Target: helix-turn-helix protein from Chitinophagaceae.

Target sequence: MNNPFEAILSEIGEVKAILKETPTLPTAAQVEIIDRAELCKRLAITEPTAIRWEKKGAIPCFRIGSNVRYNWHSVVSSLENRRVA

Starting antibody Fv, heavy chain then light chain, each numbered sequentially: VH: DVQLQESGPSLVKPSQTLSLTCSVTGDPGTRLFWSWIRKFPGNRLEYMGYVDLDGPTNYNPSLKSRISITRDTSKNQYYLDLNSVTTEDTATYYCANFFGSYWGQGTLVTVSA VL: DIVLTQSPATLSVTPGNSVSLSCRASQSIGTQLHWYQQKSHESPRLLIKFANTLQSGIPSRFSGSGSGTDFTLSINSVETEDFGMYFCQQSYTRPRTFGGGTKLEIK

Folding the sequences together gives this model.
């Protein structure tokens, strides 16, 4: 191949395909961050129930400062009885 | 894999309590949120309620005075009690997890004199 | 209670053709609408959650769309194993409720 730009673009395409097949980071379509009020609304549960589920490890959460946030898709996965040993 | 199996009587007399057991096998994890759903003749489905780990239950308000959903974690069993049944409670009863990705096979309960 | 109205009640289709099943909510429920399939003598099977998210293990010929009050389940190129009952279910408010179902049958 006498055109190095074509070879480079091909390698970039292969890297993109690999990253798409093995996502180490969620895609934008798979990441939806919500607060506790929205979580409670979507699950039709009370805030004390949500807090209890967090403490028992039934739903994943994380903090931004003092504020609790949830990755909605991770919450759904957890409540589908996905196992964590 | 998670497997769900309903068990209990297939015939109950009016005014009695319908009692069913959901037995969960496999590896359901620590997130044991189980629901009861029933299907009436004519293909109408009704969500009855759910129980979580150790918190308050969530019942369909139309059943609130008659329904109890409980658990025995040592046996991985979940129980439905429906008091004061009538012929209108004749249905196939299912247990399922919170989002309904696992269902039991269902058990037909007939309420008749 | 939120009433979910499914239409048509029965839908006859020749395998290979595509169909759309409708579910209309009595009030806005955002995207908190789920679709189940129930074949004869089987338990319900979750197909679509939250209006448009395909459940793991469900063929890609199934898709969901809609928000607010109007929702659609689409089956592209219906196969013989797809015949049976289809139910929508909302989780927006308590109690969770189901639609009356659409029977998908062979034409």
């Amino acid at each position: 191949m006498n055109n190095p730009f074509e070879a480079i673009l091909s390698e970039i395409g292969e890297v993109k395909a690999i990253l798409k097949e093995t996502p180490t980071l969620p895609t934008a379509a798979q990441v939806e961050i919500i607060d506790r009020a929205e979580l409670c609304k979507r699950l039709a549960i009370t805030e004390p129930t949500a807090i209890r589920w967090e403490k028992k490890g039934a739903i994943p959460c994380f903090r931004i400062g003092s504020n609790v946030r949830y990755n909605w898709h991770s919450v759904v996965s957890s409540l589908e009885n996905r196992r964590v040993a | 894999d998670v497997q769900l199996q309903e068990s209990g009587p297939s015939l109950v007399k009016p005014s009695q309590t319908l009692s069913l057991t959901c037995s969960v096998t496999g590896d359901p994890g620590t997130r044991l949120f189980w629901s009861w759903i029933r299907k009436f003749p004519g293909n109408r489905l009704e969500y009855m309620g759910y129980v979580d780990l150790d918190g308050p239950t969530n019942y369909n308000p139309s059943l609130k005075s008659r329904i109890s959903i409980t658990r025995d974690t040592s046996k991985n069993q979940y129980y439905l009690d429906l008091n004061s049944v009538t012929t209108e409670d004749t249905a196939t009863y299912y247990c399922a997890n919170f989002f309904g990705s696992y269902w039991g096979q269902g058990t037909l309960v007939t309420v008749s004199a | 209670d939120i009433v979910l109205t499914q239409s048509p009640a029965t839908l006859s289709v020749t395998p290979g053709n595509s169909v759309s099943l409708s579910c209309r909510a009595s009030q806005s429920i955002g995207t908190q609408l789920h679709w189940y399939q129930q074949k004869s003598h089987e338990s319900p099977r979750l197909l679509i959650k939250f209006a448009n998210t395909l459940q793991s293990g469900i063929p890609s010929r199934f898709s969901g769309s809609g928000s607010g009050t109007d929702f659609t389940l689409s089956i592209n190129s219906v196969e013989t194993e797809d015949f049976g009952m289809y139910f929508c279910q909302q989780s927006y408010t308590r109690p969770r409720t189901f639609g009356g179902g659409t029977k998908l049958e062979i034409k």

Nothing here has been measured in a laboratory: the structures are computed, and each effect is called from how a structure prediction model rates the interface.

## Trial 1: heavy F33Y + G55T

This variant makes two heavy-chain swaps, F33Y in CDR-H1 and G55T in CDR-H2. It is predicted to be harmful, so the starting design remains the best design so far. Before the change, heavy Phe33 packs against the target's Trp53, Ala58 and Leu79, while heavy Gly55 only grazes the target's Arg52. The variant has no reliably modelled placement, so its new contacts cannot be read. One plausible reason is that tyrosine brings a polar hydroxyl into a mostly hydrophobic spot, though G55T may share the blame.

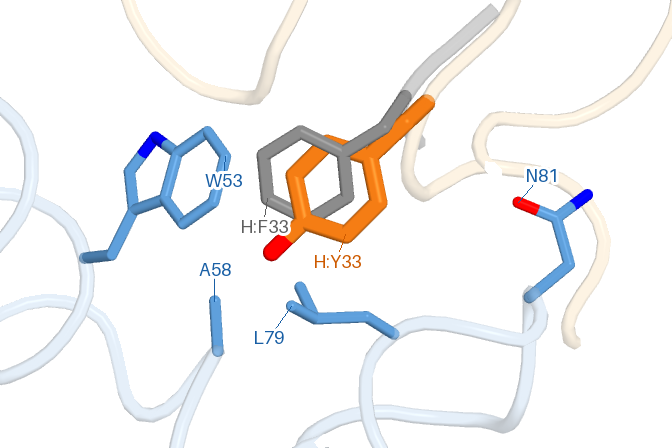
Heavy F33Y beside the target's Trp53, Ala58, Leu79 and Asn81, with the old side chain in gray, the new one in orange and the target's residues in blue. Each close-up shows one of several predicted models, with close polar atoms joined by dashes; some don't hold up in repeat predictions, and the text doesn't count them.

## Trial 2: heavy W34L + Y50W + F98R

Three heavy-chain swaps come together: W34L in CDR-H1, Y50W in CDR-H2 and F98R in CDR-H3. The modelled interface deteriorates, and the variant is not carried forward. Heavy Phe98 starts out packed on the target's Trp53 and Leu79. Heavy Trp34 makes only slight contact with the target's Asn81, as does heavy Tyr50 with Ile45 and Trp53. Again the variant's pose is too uncertain to show what replaces these contacts. F98R is a likely contributor, since it puts a positive charge where an aromatic ring met hydrophobic side chains, but the three swaps are not separated.

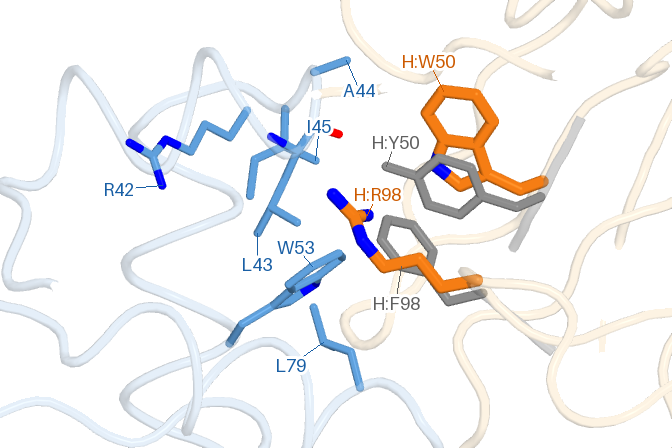
Heavy F98R and Y50W, laid onto the earlier design's pose, near the target's Arg42, Leu43, Ala44, Ile45, Trp53 and Leu79.

## Trial 3: heavy L32H + F98V + F99I

Here L32H changes CDR-H1, while F98V and F99I change neighbouring residues in CDR-H3. Predicted affinity falls, and the best design so far stays as it was. Heavy Phe98 packs on the target's Trp53 and Leu79, and heavy Phe99 reaches the target's Leu43, Val76, Leu79 and Glu80. Heavy Leu32 lies at the edge, lightly touching Asn81. The variant's own contacts are not modelled with confidence. Valine at 98 stays hydrophobic but gives up the aromatic ring and much of its bulk, which may weaken the grip on Trp53. The shares of the other two swaps remain unknown.

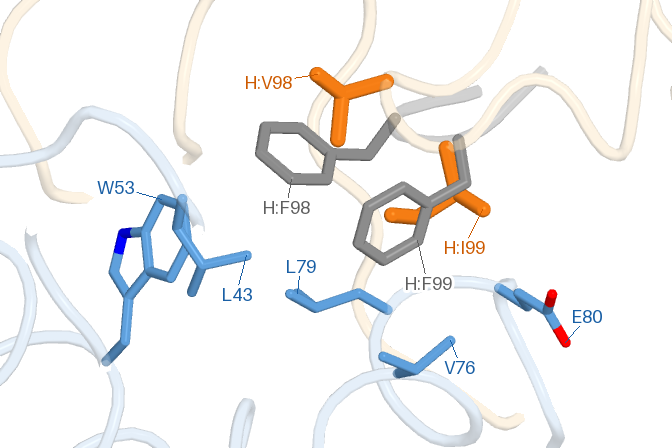
Heavy F99I and F98V, laid onto the earlier design's pose, near the target's Leu43, Trp53, Val76, Leu79 and Glu80.

## Trial 4: heavy G29M + D54L + P56A

This variant combines G29M in CDR-H1 with D54L and P56A in CDR-H2. The modelled interaction gets weaker, so all three swaps are dropped. Heavy Asp54 forms salt bridges with the target's Arg52 and Lys56 in the best design so far. Heavy Gly29 and Pro56 matter less by contact, lightly touching Arg83 and Arg52 respectively. No dependable pose emerges for the variant, but leucine has no charge with which to answer Arg52 and Lys56. That loss probably counts, even if the other swaps add to it.

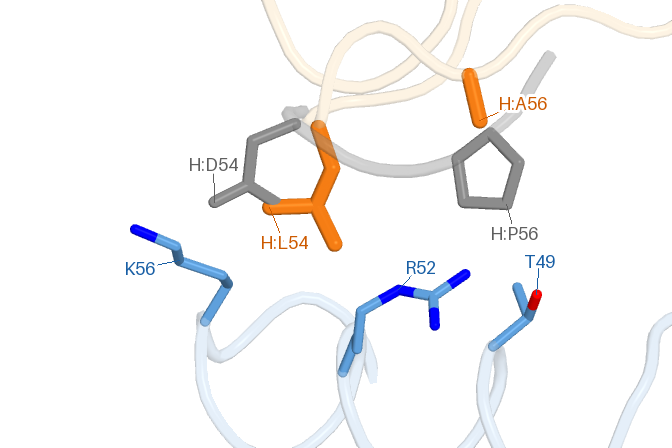
Heavy D54L and P56A near the target's Thr49, Arg52 and Lys56.

## Trial 5: heavy F33V + F99L

Two phenylalanines become smaller hydrophobic residues, F33V in CDR-H1 and F99L in CDR-H3. The pair is predicted to be helpful and becomes the best design so far. Heavy Val33 keeps its packing on the target's Trp53 but loses Ala58 and Leu79. Heavy Leu99 still packs on Val76, Leu79 and Glu80, giving up only Leu43. Nearby, heavy Ser101 now packs on Glu80. A count of contacts would not foresee this gain; perhaps the smaller side chains ease crowding. The two swaps are not tested apart.

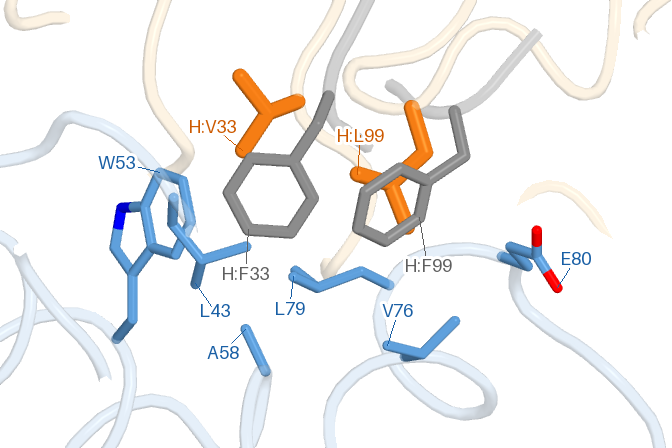
Heavy F99L and F33V near the target's Leu43, Trp53, Ala58, Val76, Leu79 and Glu80.

## Trial 6: heavy F98W

A single swap, F98W, enlarges an aromatic residue in CDR-H3. It is predicted to be severely harmful, and the best design so far keeps its phenylalanine. Heavy Phe98 packs on the target's Trp53 in that design; with tryptophan, the model no longer settles on a trustworthy arrangement. Because nothing else changes, the large loss belongs to this swap. Aromaticity is preserved, so the extra size is the likelier problem.

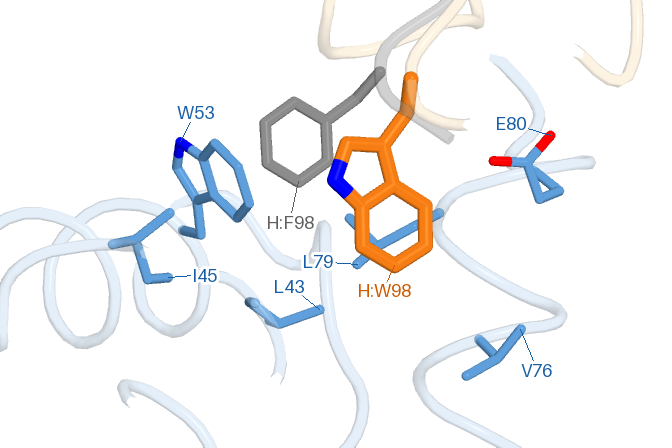
Heavy F98W near the target's Leu43, Ile45, Trp53, Val76, Leu79 and Glu80.

## Trial 7: heavy D52T + N97S

The swaps are D52T in CDR-H2 and N97S in CDR-H3. Together they make the modelled interface deteriorate, and neither is kept. Heavy Asp52 has a salt bridge with the target's Arg52 and a hydrogen bond to Trp53; heavy Thr52 retains only packing on Trp53. Heavy Ser97 gains a hydrogen bond to Glu80, where Asn97 made light contact. The whole pose also shifts. Heavy Tyr50 and Asp54 pick up new contacts, but Val33 and Phe98 lose their packing on Trp53, and Leu99 loses Leu79. Losing the negative charge opposite Arg52 is a reasonable partial explanation.

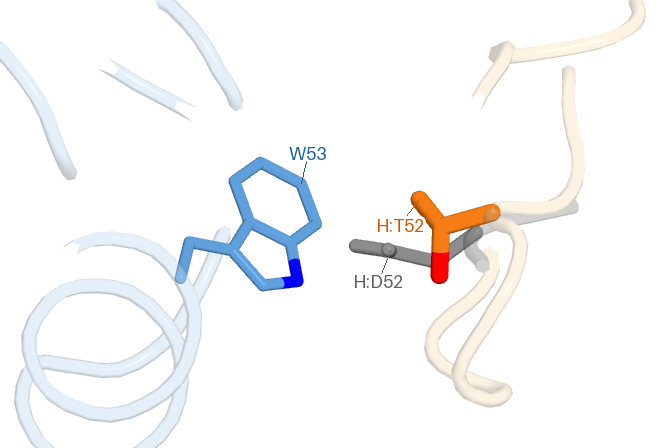
Heavy D52T near the target's Trp53, with the old binder laid onto the new pose.

## Trial 8: heavy D54G + light Q32E + light S91A

One heavy-chain swap, D54G in CDR-H2, joins two in the light chain, Q32E in CDR-L1 and S91A in CDR-L3. Predicted affinity falls, so the best design so far is unchanged. Heavy Asp54 holds a salt bridge with the target's Lys56, whereas heavy Gly54 merely skims Arg52. Light Gln32 hydrogen-bonds through its side chain to the backbone of Arg42; light Glu32 still packs on Arg42 but loses that bond. Light residue 91 keeps the same slight contacts. The missing acid at heavy 54 may well cost most, though the variant cannot prove it.

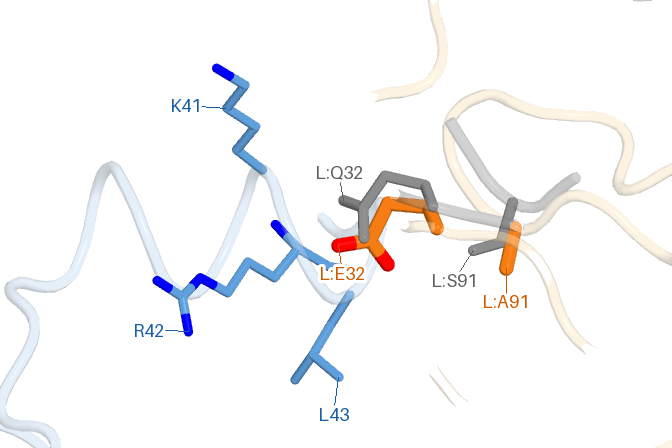
Light Q32E and S91A near the target's Lys41, Arg42 and Leu43.

## Trial 9: heavy L53P + heavy P56I + light R94Q

Two swaps fall in CDR-H2, L53P and P56I, and a third, R94Q, in light CDR-L3. The modelled interface improves, and this variant becomes the best design so far. Heavy Pro53 still packs on the target's Lys56 but no longer on Trp53, which heavy Tyr50 now covers. Heavy Ile56 packs on Arg52, where Pro56 made only light contact. Light Gln94 gains a hydrogen bond to the backbone of Ala44, while Arg94 had no steady partner. Isoleucine's larger hydrophobic surface may help against the long arginine side chain, but credit cannot be divided among the three.

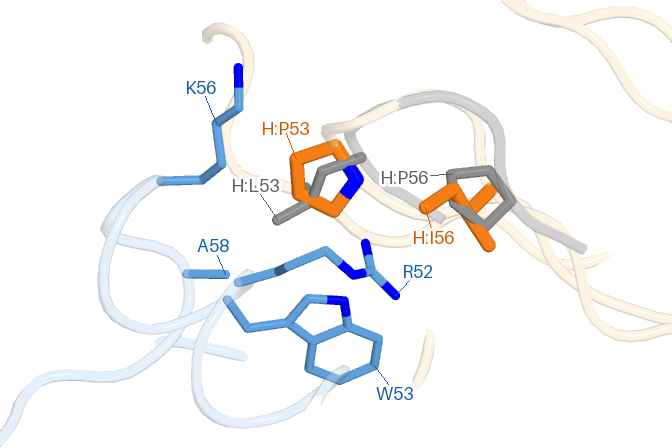
Heavy L53P and P56I near the target's Arg52, Trp53, Lys56 and Ala58.

## Trial 10: heavy P28M + light Q32D

P28M alters CDR-H1 and Q32D alters light CDR-L1. The modelled interaction gets weaker, and the best design so far survives. Heavy residue 28 has no steady target contact before or after. Light Asp32 trades the hydrogen bond to Arg42's backbone for a salt bridge with Arg42 and adds contacts with Trp72. It also comes close to the target's Glu32, a residue of like charge, and that repulsion may offset the gains. The pose shifts too, with heavy Pro53 and Asp54 losing their packing on Lys56.

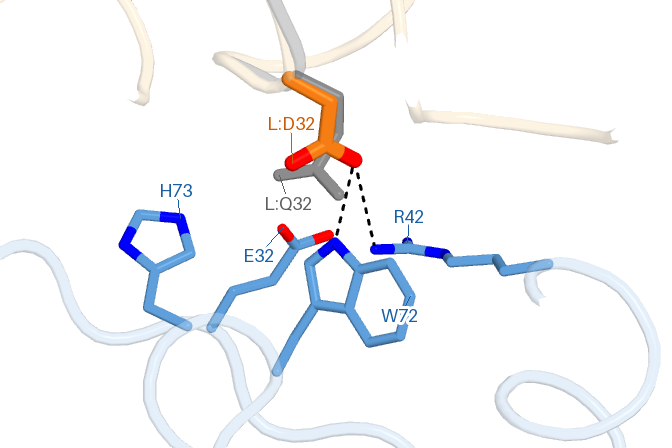
Light Q32D near the target's Glu32, Arg42, Trp72 and His73, with the old binder laid onto the new pose.

## Trial 11: heavy S101N

This variant has one swap, S101N, in CDR-H3. It is predicted to be helpful and becomes the best design so far. Heavy Ser101 packs on the target's Glu80; heavy Asn101 does the same and adds a side-chain hydrogen bond to Glu80's backbone. Heavy Asn97 also gains a hydrogen bond to Asn81, while light Lys49 loses its packing on Val76. The longer, polar amide seems well suited to this spot, and here the improvement belongs to a single swap.

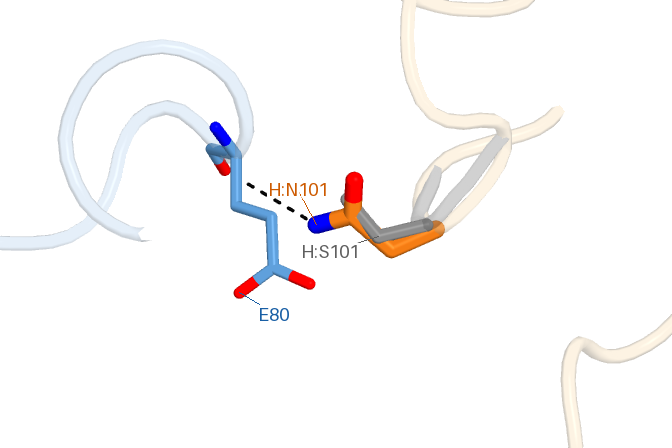
Heavy S101N near the target's Glu80.

## Trial 12: heavy R31N + heavy W34G + light T53Q

R31N and W34G change CDR-H1, and T53Q changes light CDR-L2. Predicted affinity rises, making this the best design so far. Heavy Asn31 reproduces the contacts of Arg31: a side-chain hydrogen bond to Gly57's backbone and packing on Gly57 and Ala58. Heavy Trp34 gives up a faint touch on Asn81, and light residue 53 has no steady contact either way. Elsewhere, heavy Asn97 gains a hydrogen bond to Glu80's backbone and light Phe50 packs on Val76, while light Gln32 loses a bond to Lys41's backbone. The contacts do not show which swap brings the gain.

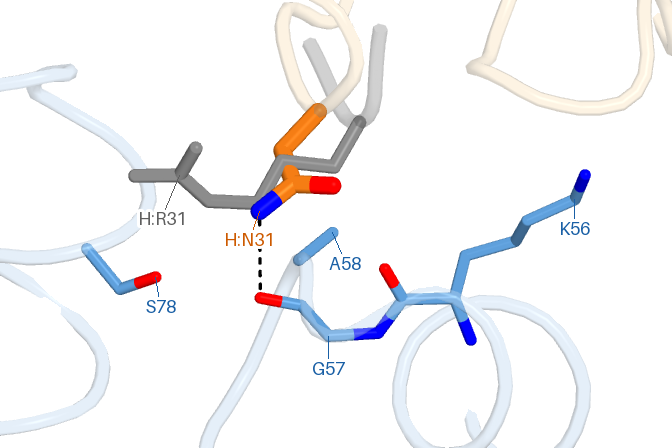
Heavy R31N near the target's Lys56, Gly57, Ala58 and Ser78.

## Trial 13: heavy L32F + heavy N58Y + light R96K

L32F lies in CDR-H1, N58Y in CDR-H2 and R96K in light CDR-L3. The combination is predicted to be harmless, with no real change, and it is not carried forward. Heavy Phe32 packs on the target's Asn81 just as Leu32 does. Heavy residue 58 and light residue 96 lack steady target contacts in both versions, which fits the flat result.

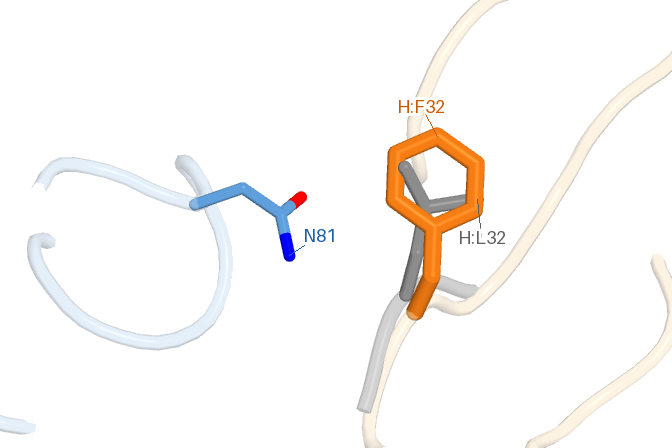
Heavy L32F near the target's Asn81.

## Trial 14: heavy Y102N

The only swap is Y102N, in CDR-H3. The modelled interface holds about level, so the best design so far is retained. Heavy Tyr102 packs on the target's Asn81, whereas heavy Asn102 just brushes Glu80. Heavy Val2 takes up packing on Asn81 and heavy Pro28 on Arg83, while light Phe50 loses Val76. These gains may compensate for the lost tyrosine contact.

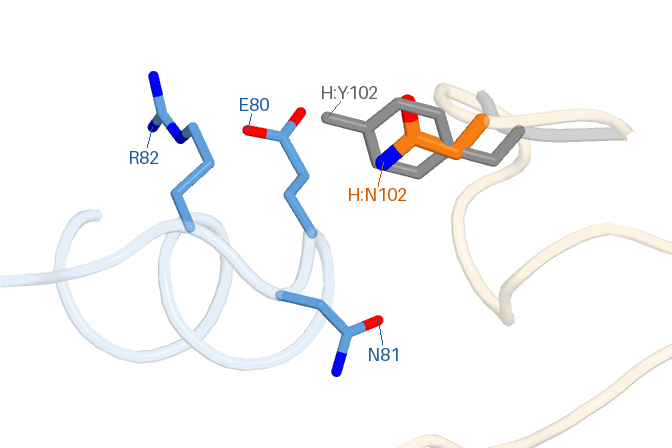
Heavy Y102N near the target's Glu80, Asn81 and Arg82.

## Trial 15: heavy V33Y + light Q94F

V33Y changes CDR-H1 and Q94F changes light CDR-L3. Predicted affinity falls sharply, and the variant is rejected. Heavy Tyr33 packs on the target's Trp53 and adds Leu79, yet heavy Tyr50 loses Trp53, and heavy Leu32 and Tyr102 both lose Asn81. Light Phe94 has no steady contact, where Gln94 lightly touched Leu43 and Ala44. Tyrosine's added size and polarity may disturb this site, but the pair leaves the cause shared.

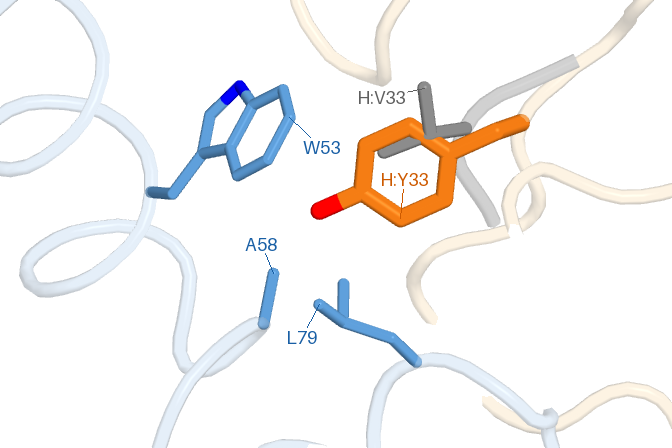
Heavy V33Y near the target's Trp53, Ala58 and Leu79.

## The best design overall

The variant with heavy R31N + W34G and light T53Q, built on the earlier accepted swaps, finishes as the best overall. Its modelled interface is far better than the starting design's.

Final sequence: VH: DVQLQESGPSLVKPSQTLSLTCSVTGDPGTNLVGSWIRKFPGNRLEYMGYVDPDGITNYNPSLKSRISITRDTSKNQYYLDLNSVTTEDTATYYCANFLGNYWGQGTLVTVSA VL: DIVLTQSPATLSVTPGNSVSLSCRASQSIGTQLHWYQQKSHESPRLLIKFANQLQSGIPSRFSGSGSGTDFTLSINSVETEDFGMYFCQQSYTQPRTFGGGTKLEIK

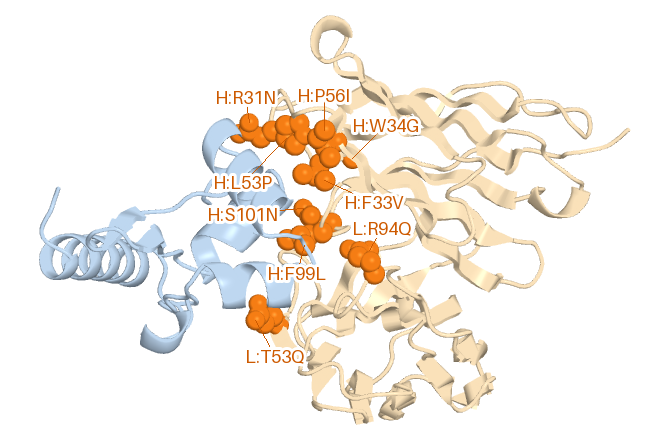
The whole final complex, with the target in pale blue, the binder in pale orange and the side chains that differ from the start as orange spheres.

## What this target wants from a binder

The predictions favor acids facing the target's basic patch. Heavy Asp52 pairs with Arg52 and heavy Asp54 with Lys56; every uncharged replacement tried there belongs to a losing combination. Heavy Asp27, paired with Arg83, and light Lys49, paired with Glu80, look useful but are untested.

Around Trp53, Val76 and Leu79, the binder needs hydrophobic side chains of the right size. Phenylalanine suits heavy 98: tryptophan alone is severely harmful, and arginine and valine appear in losing combinations. Valine at heavy 33 and leucine at heavy 99 improve the prediction together, while tyrosine at 33 twice accompanies a loss. Isoleucine at 99 also sits in a losing combination, so its own effect is unclear.

Near Glu80 and Asn81, polar amides fit. Asparagine at heavy 101 has the clearest support, and asparagine at heavy 97 makes matching hydrogen bonds. At light 32, neutral glutamine is the safer choice, since both acids tried there come with losses. Proline at heavy 53 and isoleucine at heavy 56 are favored only as part of a group. Heavy 102 tolerates asparagine, and heavy 32 appears to accept phenylalanine.

Above all, the predictions advise against removing the acids at heavy 52 and 54, placing charge at heavy 98, or enlarging that residue.